# Redesigning a nanobody against a DUF86 domain-containing protein

An aspartate near the end of a helix stands out on this target, a DUF86 domain-containing protein from the Parcubacteria group. Three side chains of the starting binder, a 112-residue nanobody, converge on it. All structures and binding changes here come from computational prediction, and none is measured.

Target sequence: MIFHSMDPELKRKIQRLQGYFNDLSPYLDMDTDALLGNKEKLASMERFFQLMADEAFDTNSAIAYELGNEIPESNRSTFIVLSDLGVLERNFAEKIAGSAGVRNAIIHDYEKLQKKKLIEDIKKFVELYKEYIKILINRFVQEK

Starting nanobody: EVQLVESGGGLVQAGGSLRLSCVASGITSLFFNMAWYRQPPGNERDWVATINPRRALYADSVKGRFTVSRDNAKNTLYLQMNSLEPEDTATYYCWDRWLSIWGQGTLVTVSS

Co-folded model of the target and the binder:
């Protein structure tokens, strides 16, 4: 049985994910201390992480609706629903779902007392997002 | 399979210039995301510069002296190094972020 999984709208969402990942990635190479000392670059890192995470939540919701006619209840649950639908491995989904908490901290955190931890968390989650994007490309973009 | 091969290293006097190349063979990512790192003798690899389709970013130690660029048609990453200092002595590596692969490295020695 030949399965065609290319959806033009889903492909565009995945391409935006790749774009935001690329926009974020130069800041991943900077030392944490260098980022802490540069407000503009730190703000850019935070902004691109937020954009990437939000696009992932939207992409997950689109997949969840298309595959299972489900509407996830929260940004975190969008990853868990993909695990239930067999798109993501369960332990991986639970790990990457924590990125919703980091995204919320970026939006609501006026204090910079935890900037070092935020940078470290972003760097860790970005590695999960790289794998997540590869999984989506393999499942939904590559021709069969 | 994709391989990255650096070249252009060598011995150069302080104040001099050198251009490094990194040629990718095989299928590479459409959304390239590549970097130069260097490993001074006896030390860990240090980030030098990163480039993607939209911009380049540099370590403070090389900003204004080094320029990273890419020739998409030749699938080649470049590092133009000007105003070289003895502290720039290192093995230079290119790296592809999406594929998580390193080149073999090219040695740059800057003499005083």
């Amino acid at each position: 049985m030949i399965f065609h999984s290319m959806d033009p709208e889903l492909k565009r969402k995945i391409q935006r994910l790749q774009g935001y990942f690329n926009d974020l990635s130069p800041y991943l190479d900077m030392d944490t201390d260098a980022l802490l000392g540069n407000k503009e670059k730190l703000a850019s890192m935070e902004r691109f992480f937020q954009l990437m995470a939000d696009e992932a939540f939207d992409t997950n919701s689109a997949i969840a609706y298309e595959l299972g006619n489900e509407i996830p209840e929260s940004n975190r649950s969008t990853f868990i629903v993909l695990s239930d639908l067999g798109v993501l491995e369960r332990n991986f989904a639970e790990k990457i779902a924590g990125s919703a908490g980091v995204r919320n901290a970026i939006i609501h955190d006026y204090e910079k007392l935890q900037k070092k931890k935020l940078i470290e968390d972003i760097k860790k989650f970005v590695e999960l997002y790289k794998e997540y994007i590869k999984i989506l490309i393999n499942r939904f973009v590559q021709e069969k | 399979e994709v391989q990255l091969v650096e070249s252009g290293g060598g011995l150069v006097q302080a104040g001099g210039s050198l251009r490094l190349s990194c040629v990718a063979s095989g299928i590479t990512s459409l959304f390239f995301n590549m970097a130069w790192y260097r490993q001074p003798p006896g030390n860990e690899r240090d980030w030098v510069a990163t480039i993607n389709p939209r911009r380049a970013l540099y370590a403070d130690s090389v900003k204004g002296r080094f320029t990273v660029s890419r020739d998409n048609a030749k699938n080649t990453l470049y590092l133009q190094m000007n105003s070289l200092e003895p502290e720039d002595t290192a093995t230079y590596y290119c790296w592809d972020r999406w594929l998580s692969i390193w080149g073999q490295g090219t040695l740059v020695t800057v003499s005083s």

Residues are numbered sequentially along each chain, without an antibody numbering scheme. The aspartate is the target's Asp29, met by the binder's Tyr37, Thr50 and Arg97. The binder's CDR1 lies by target Gln18 and Asn22, CDR2 covers Asn22 to Tyr27, and CDR3 reaches Phe21 and the helix bearing Lys130. Each trial alters the baseline, meaning the best design so far.

## Trial 1: p.Thr50Leu

With p.Thr50Leu, predicted binding worsens sharply. In CDR2, Thr50 rests on the target's Pro26 and hydrogen-bonds to Asp29. The variant has no reliable pose, but leucine probably crowds this spot while offering the carboxylate no hydroxyl.

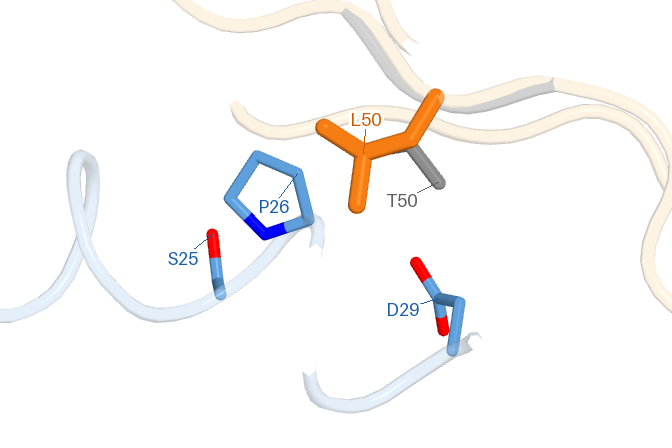
p.Thr50Leu is laid onto the earlier pose near Ser25, Pro26 and Asp29, with the old side chain grey, the new one orange and target residues blue. The close-ups each come from a single predicted structure, whose polar contacts are dashed; the description keeps to bonds found in a majority of the models.

## Trial 2: p.Arg97Tyr

Under p.Arg97Tyr, the modelled interaction is essentially unaffected. Arg97, in CDR3, lies against target Phe21 and Ser25 and forms a salt bridge with Asp29. Tyrosine keeps that packing and the backbone bond to Lys130, and hydrogen-bonds to Asp29. A flat, neutral donor apparently can substitute for the charge, though the baseline keeps arginine.

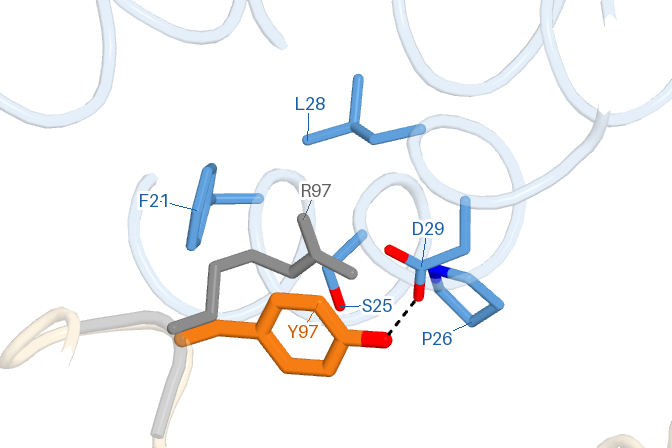
p.Arg97Tyr is shown with target Phe21, Ser25 and Asp29.

## Trial 3: p.Pro53Gly + p.Trp95Thr

The p.Pro53Gly + p.Trp95Thr variant is expected to come out level with the baseline. Pro53 in CDR2 only grazes target Asn22, Trp95 in CDR3 only grazes Asp29, and neither replacement makes lasting contact. Elsewhere, the binder's Arg97 trades Phe21 packing for a salt bridge to Glu127, and Trp98 trades its Asn22 hydrogen bond for contact with Ile137. These shifts may cancel, and neither change is kept.

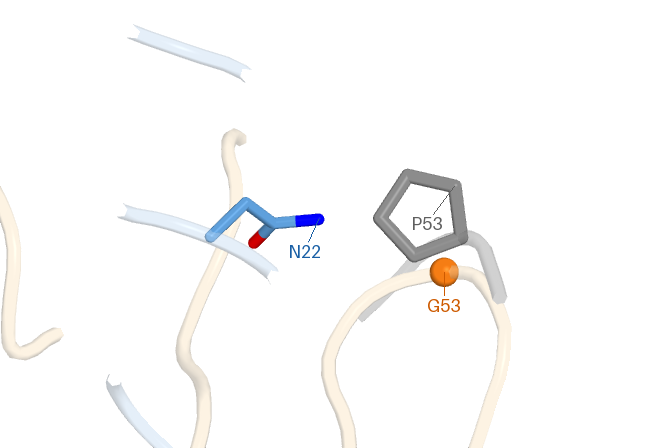
p.Pro53Gly is shown beside target Asn22.

## Trial 4: p.Arg97Lys

Put simply, p.Arg97Lys is predicted to make the binder stick less tightly. No dependable pose emerges to show what becomes of arginine's contacts with target Phe21, Ser25 and Asp29. Since tyrosine is tolerated and lysine keeps the charge, a broad, flat hydrogen-bonding group may matter more than charge alone.

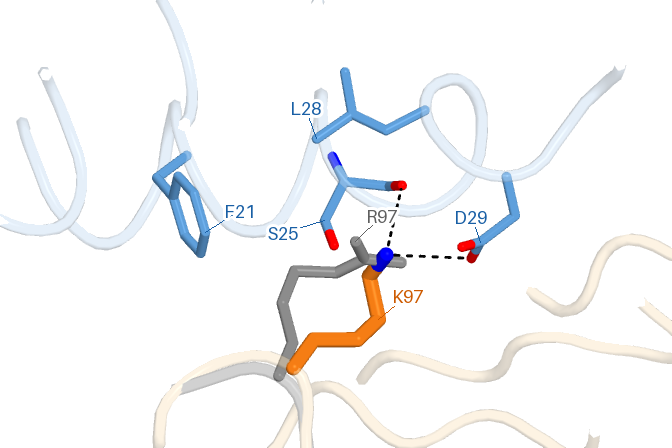
p.Arg97Lys is shown with target Phe21, Ser25, Leu28 and Asp29.

## Trial 5: p.Arg55Asn + p.Arg97Lys

Carrying p.Arg55Asn + p.Arg97Lys, the binder is severely impaired in predicted binding. Arg55, in CDR2, bonds to the backbone of target Asp23 and leans on Tyr27, which the shorter asparagine might not reach. The drop exceeds that of Lys97 alone, hinting at an added cost, but the pose is too uncertain to locate it.

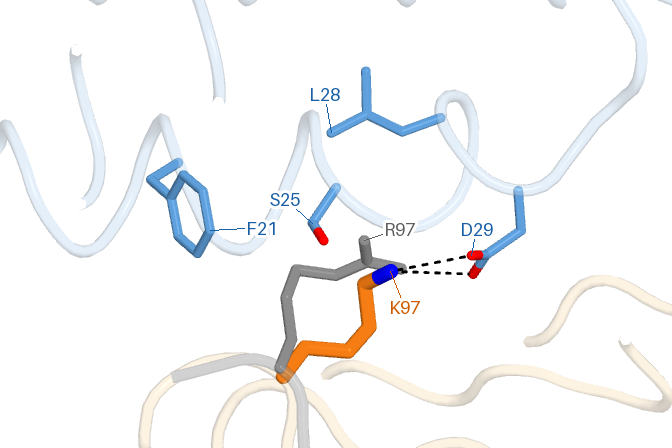
p.Arg97Lys, one of the two changes, is shown near target Phe21, Ser25 and Asp29.

## Trial 6: p.Ser100Tyr

Computed binding of the p.Ser100Tyr variant is far weaker than the baseline's. Ser100, in CDR3, hydrogen-bonds to target Lys130. Tyrosine also has a hydroxyl, but holds it much farther out on a ring that may not fit. The model cannot place this variant convincingly.

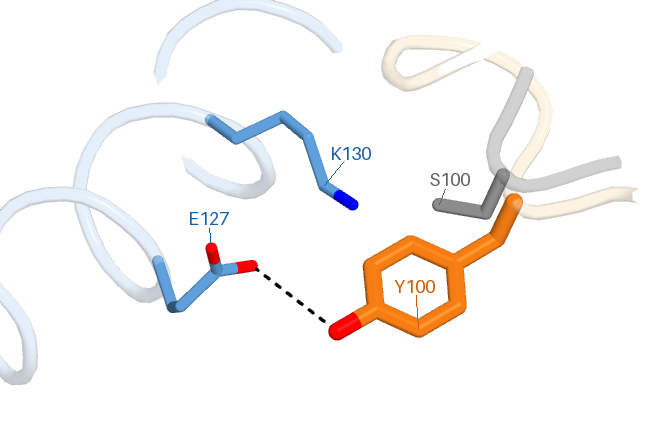
p.Ser100Tyr is shown with target Glu127 and Lys130.

## Trial 7: p.Phe31Lys

With p.Phe31Lys, predicted binding improves. Phe31, in CDR1, packs against target Gln15 and Gln18 and bonds to Asn22 through its backbone, whereas lysine only brushes Asn22. The binder's Asn33 gains contacts with Asn22, Ser25 and Pro26, while Arg55, Arg97 and Trp98 each give something up. Lysine may suit this polar edge better than a ring, although the contacts give no clear explanation. Lys31 enters the baseline.

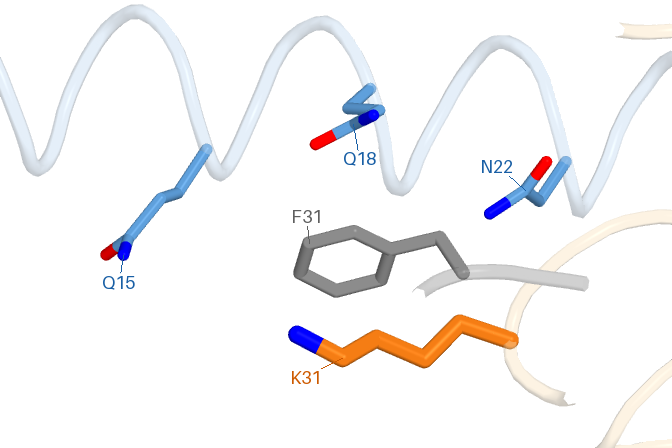
p.Phe31Lys is shown with target Gln15, Gln18 and Asn22.

## Trial 8: p.Phe32Leu + p.Arg97Lys

Under p.Phe32Leu + p.Arg97Lys, the modelled interaction is disfavoured. CDR1 position 32 skims target Gln18 and Asn22 with either side chain. Arg97 by now bridges both Asp29 and Glu127 and packs on Phe21 and Leu28. Lysine keeps Asp29 and bonds to Ser25, but loses the other three. That fits its earlier showing, though a contribution from Leu32 cannot be excluded.

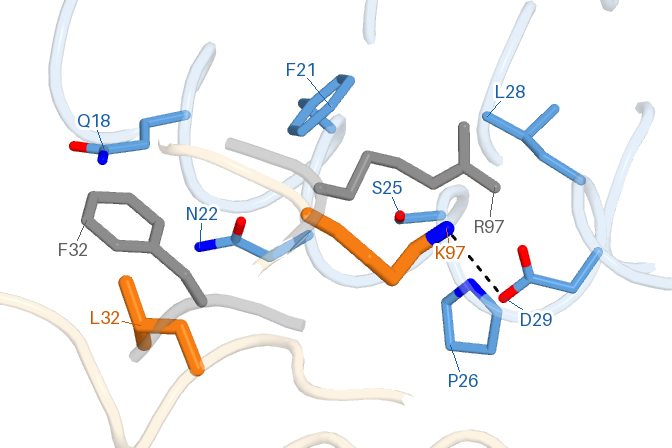
p.Phe32Leu + p.Arg97Lys is shown with target Gln18, Phe21, Asn22, Ser25 and Asp29.

## Trial 9: p.Asn33Ala

The p.Asn33Ala variant is expected to come out ahead of the baseline. Asn33, in CDR1, hydrogen-bonds to target Ser25 and the Asn22 backbone and touches Pro26. Alanine makes just a bond from its own backbone to Asn22. Fewer contacts can be better: the small side chain plausibly lets the loop settle against the helix without burying an amide. Ala33 is carried forward.

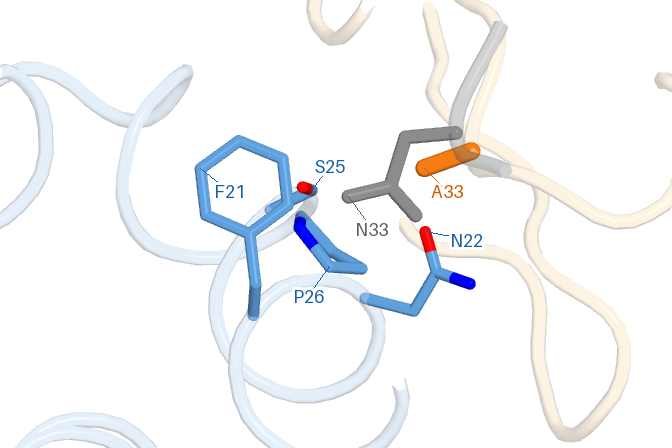
p.Asn33Ala is shown with target Asn22, Ser25 and Pro26.

## Trial 10: p.Ala33Leu + p.Arg97Tyr

The combination p.Ala33Leu + p.Arg97Tyr is predicted to make the binder stick much less tightly. Leu33 reaches target Phe21 but loses the backbone bond to Asn22, and binder residues 31 and 32 also lose contacts with Asn22. Tyr97 holds Asp29 but gives up Phe21, Leu28 and Glu127. Leucine may be pushing CDR1 away, although tyrosine's earlier tolerance need not carry over to this baseline.

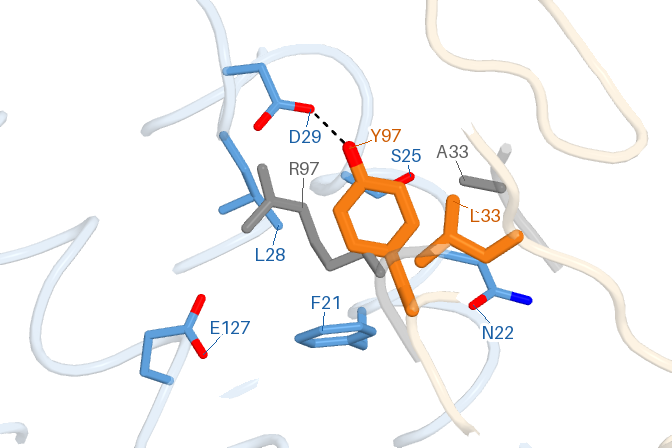
p.Ala33Leu + p.Arg97Tyr is shown with target Phe21, Asn22, Leu28, Asp29 and Glu127.

## Trial 11: p.Phe32Asn + p.Arg54Lys

Carrying p.Phe32Asn + p.Arg54Lys, the binder is improved in predicted binding. Phe32 now packs against target Gln18 and Asn22, which asparagine touches only lightly. In CDR2, Lys54 preserves arginine's salt bridge with Asp23 and adds packing against it. Either a polar residue beside the target's amides or a closer fit at Asp23 could be responsible. Both changes join the baseline.

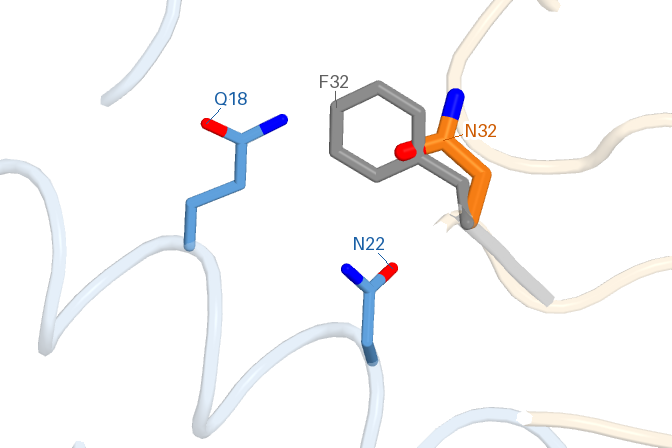
p.Phe32Asn is shown with target Gln18 and Asn22.

## Trial 12: p.Arg55Val

Computed binding of the p.Arg55Val variant is stronger than the baseline's. Arg55 here packs against and hydrogen-bonds to target Tyr27, while valine sits on Pro26 instead. A compact nonpolar group probably suits the proline ring and costs less to immobilise than a long, flexible chain. Val55 is kept.

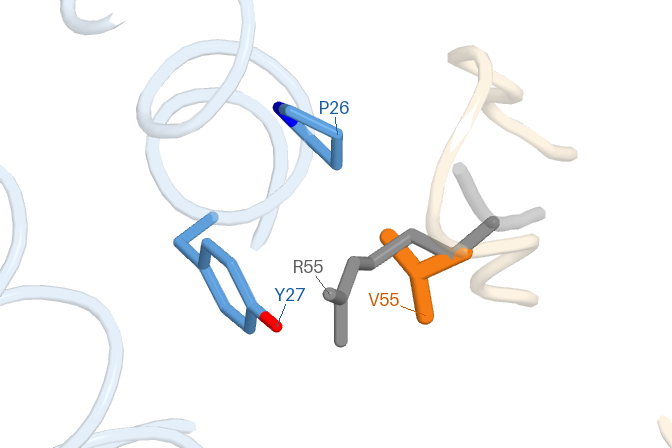
p.Arg55Val is shown with target Pro26 and Tyr27.

## Trial 13: p.Asn32Asp

With p.Asn32Asp, predicted binding worsens. In the current baseline, the binder's Asn32 hydrogen-bonds to target Asn22. Aspartate makes only glancing contact with Asn22 and Gln18, and a new touch between binder Ala33 and target Pro26 does not compensate. The likely cost is exchanging an amide that can donate a hydrogen bond for a charge that prefers water.

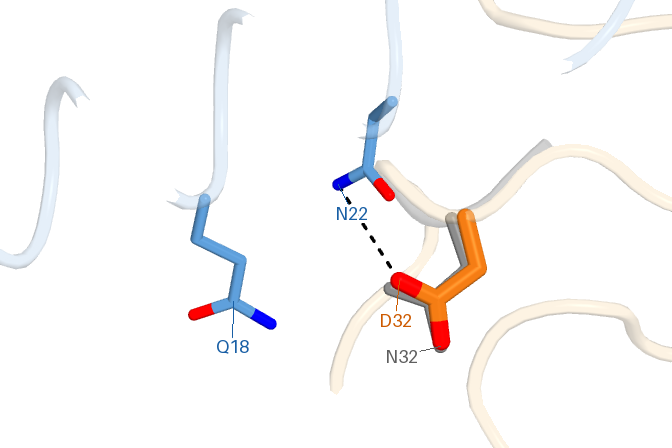
p.Asn32Asp is shown with target Gln18 and Asn22.

## Trial 14: p.Trp98Phe

Under p.Trp98Phe, the modelled interaction is about the same. Trp98, in CDR3, lies among target Gln18, Phe21, Lys130, Ile133, Lys134 and Ile137. Phenylalanine reaches all of them and keeps the backbone bond to Lys134, suggesting that a smaller aromatic ring suffices. The binder's Asn32 gains a bond to Gln18 while Arg97 loses its backbone bond to Lys130. Tryptophan stays.

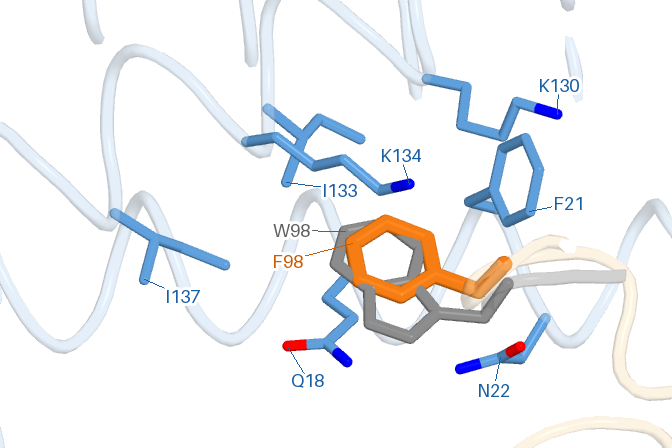
p.Trp98Phe is shown with target Gln18, Phe21, Lys130, Ile133, Lys134 and Ile137.

## Trial 15: p.Asn52Val

The p.Asn52Val variant is expected to fall far behind the baseline. Asn52, in CDR2, hydrogen-bonds to the backbone of target Asn22 and packs on Pro26. Valine keeps only the packing. The binder's Lys54 also loses Asp23, and Val55 loses Pro26, so the asparagine's bond seems to position the whole loop.

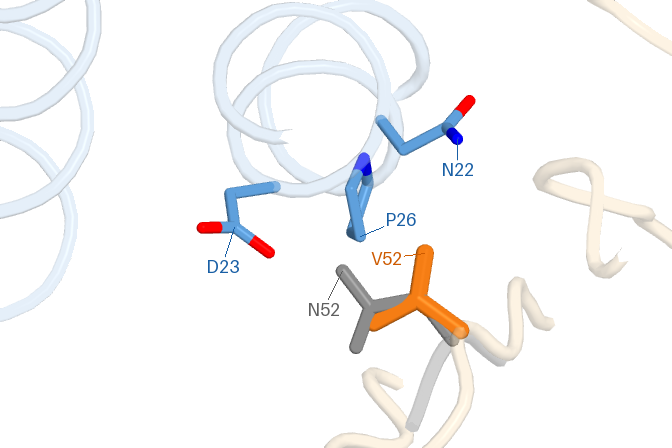
p.Asn52Val is shown with target Asn22, Asp23 and Pro26.

## Trial 16: p.Asn52Arg + p.Trp98Lys

Together, p.Asn52Arg + p.Trp98Lys are predicted to loosen the binder's grip greatly. No trustworthy pose results. Arginine is probably too long to reproduce the bond from Asn52 to the target's Asn22 backbone, and lysine brings a charge to the patch beside target Ile133, Lys130 and Lys134. Either could account for the loss.

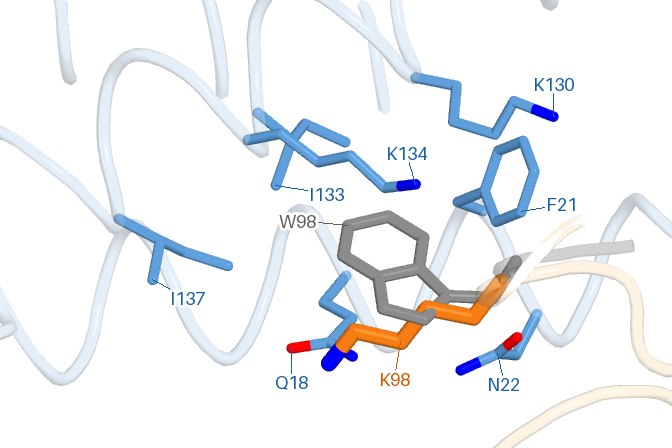
p.Trp98Lys is laid onto the earlier pose among target Phe21, Lys130, Ile133 and Lys134.

## Trial 17: p.Thr28Ile

Carrying p.Thr28Ile, the binder is essentially unchanged in predicted binding. Neither side chain at this CDR1 position makes sustained contact with the target, which presumably explains the indifference. The binder's Ala33 picks up contact with target Pro26 to no evident benefit, and Thr28 remains.

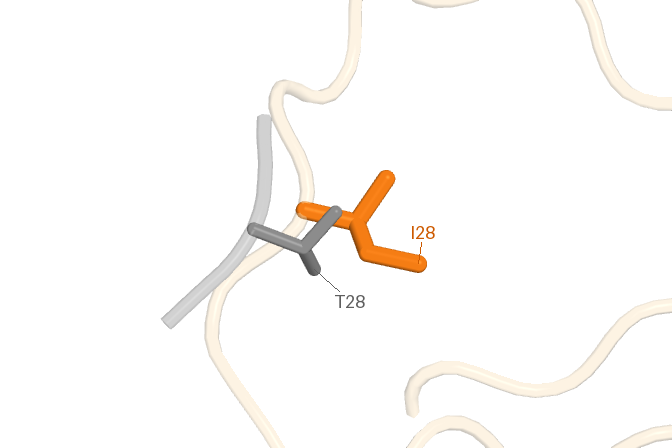
p.Thr28Ile is shown with no target residue near enough to draw.

## Trial 18: p.Arg97Gln + p.Trp98Tyr

Computed binding of the p.Arg97Gln + p.Trp98Tyr variant is far weaker than the baseline's, and its pose is unresolved. Glutamine is shorter than arginine and cannot form its salt bridges with target Asp29 and Glu127. Tyrosine stays aromatic but adds a hydroxyl to the largely nonpolar patch around Phe21 and Ile133. Their separate effects are unknown.

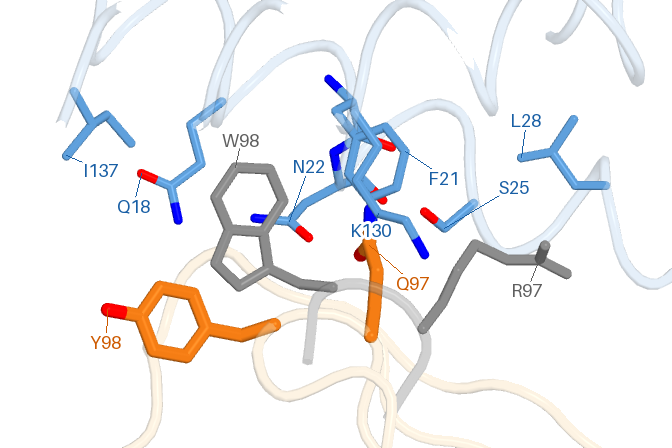
p.Arg97Gln + p.Trp98Tyr is laid onto the earlier pose near target Phe21, Leu28, Lys130 and Ile137.

## The resulting design

The best design is the baseline set in trial 12, carrying p.Phe31Lys + p.Phe32Asn + p.Asn33Ala + p.Arg54Lys + p.Arg55Val. Its predicted binding is far better than the starting nanobody's, and its interface is modelled with confidence.

Final nanobody: EVQLVESGGGLVQAGGSLRLSCVASGITSLKNAMAWYRQPPGNERDWVATINPKVALYADSVKGRFTVSRDNAKNTLYLQMNSLEPEDTATYYCWDRWLSIWGQGTLVTVSS

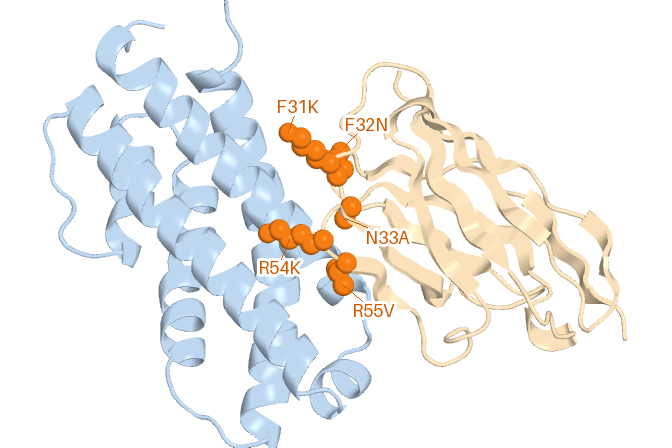
The final complex is shown with the target pale blue, the binder pale orange and the side chains that differ from the start as orange spheres.

## What this target wants from a binder

The predictions favour hydrogen-bond donors around the target's Asp29, supplied by binder Tyr37, Thr50 and Arg97. Arginine at 97 also reaches Glu127 and Phe21, and tyrosine matches it only in the starting design. The neighbouring patch of Phe21, Ile133 and Ile137 suits tryptophan or phenylalanine at binder position 98, with a small serine at 100 meeting Lys130.

Around target Asn22, the predictions favour asparagine at binder position 52, alanine at 33 and a neutral amide at 32, with lysine preferred to phenylalanine at 31. A positive side chain at 54 pairs with Asp23, and valine at 55 covers Pro26. The untested framework residue Trp47 and CDR2 residue Leu57 add packing around Met30.

The changes to avoid, on these predictions, are leucine at 50, valine at 52, tyrosine at 100, aspartate at 32 and lysine at 97. Bulk at 33 and lysine at 98 are also suspect, although each appears only alongside another change.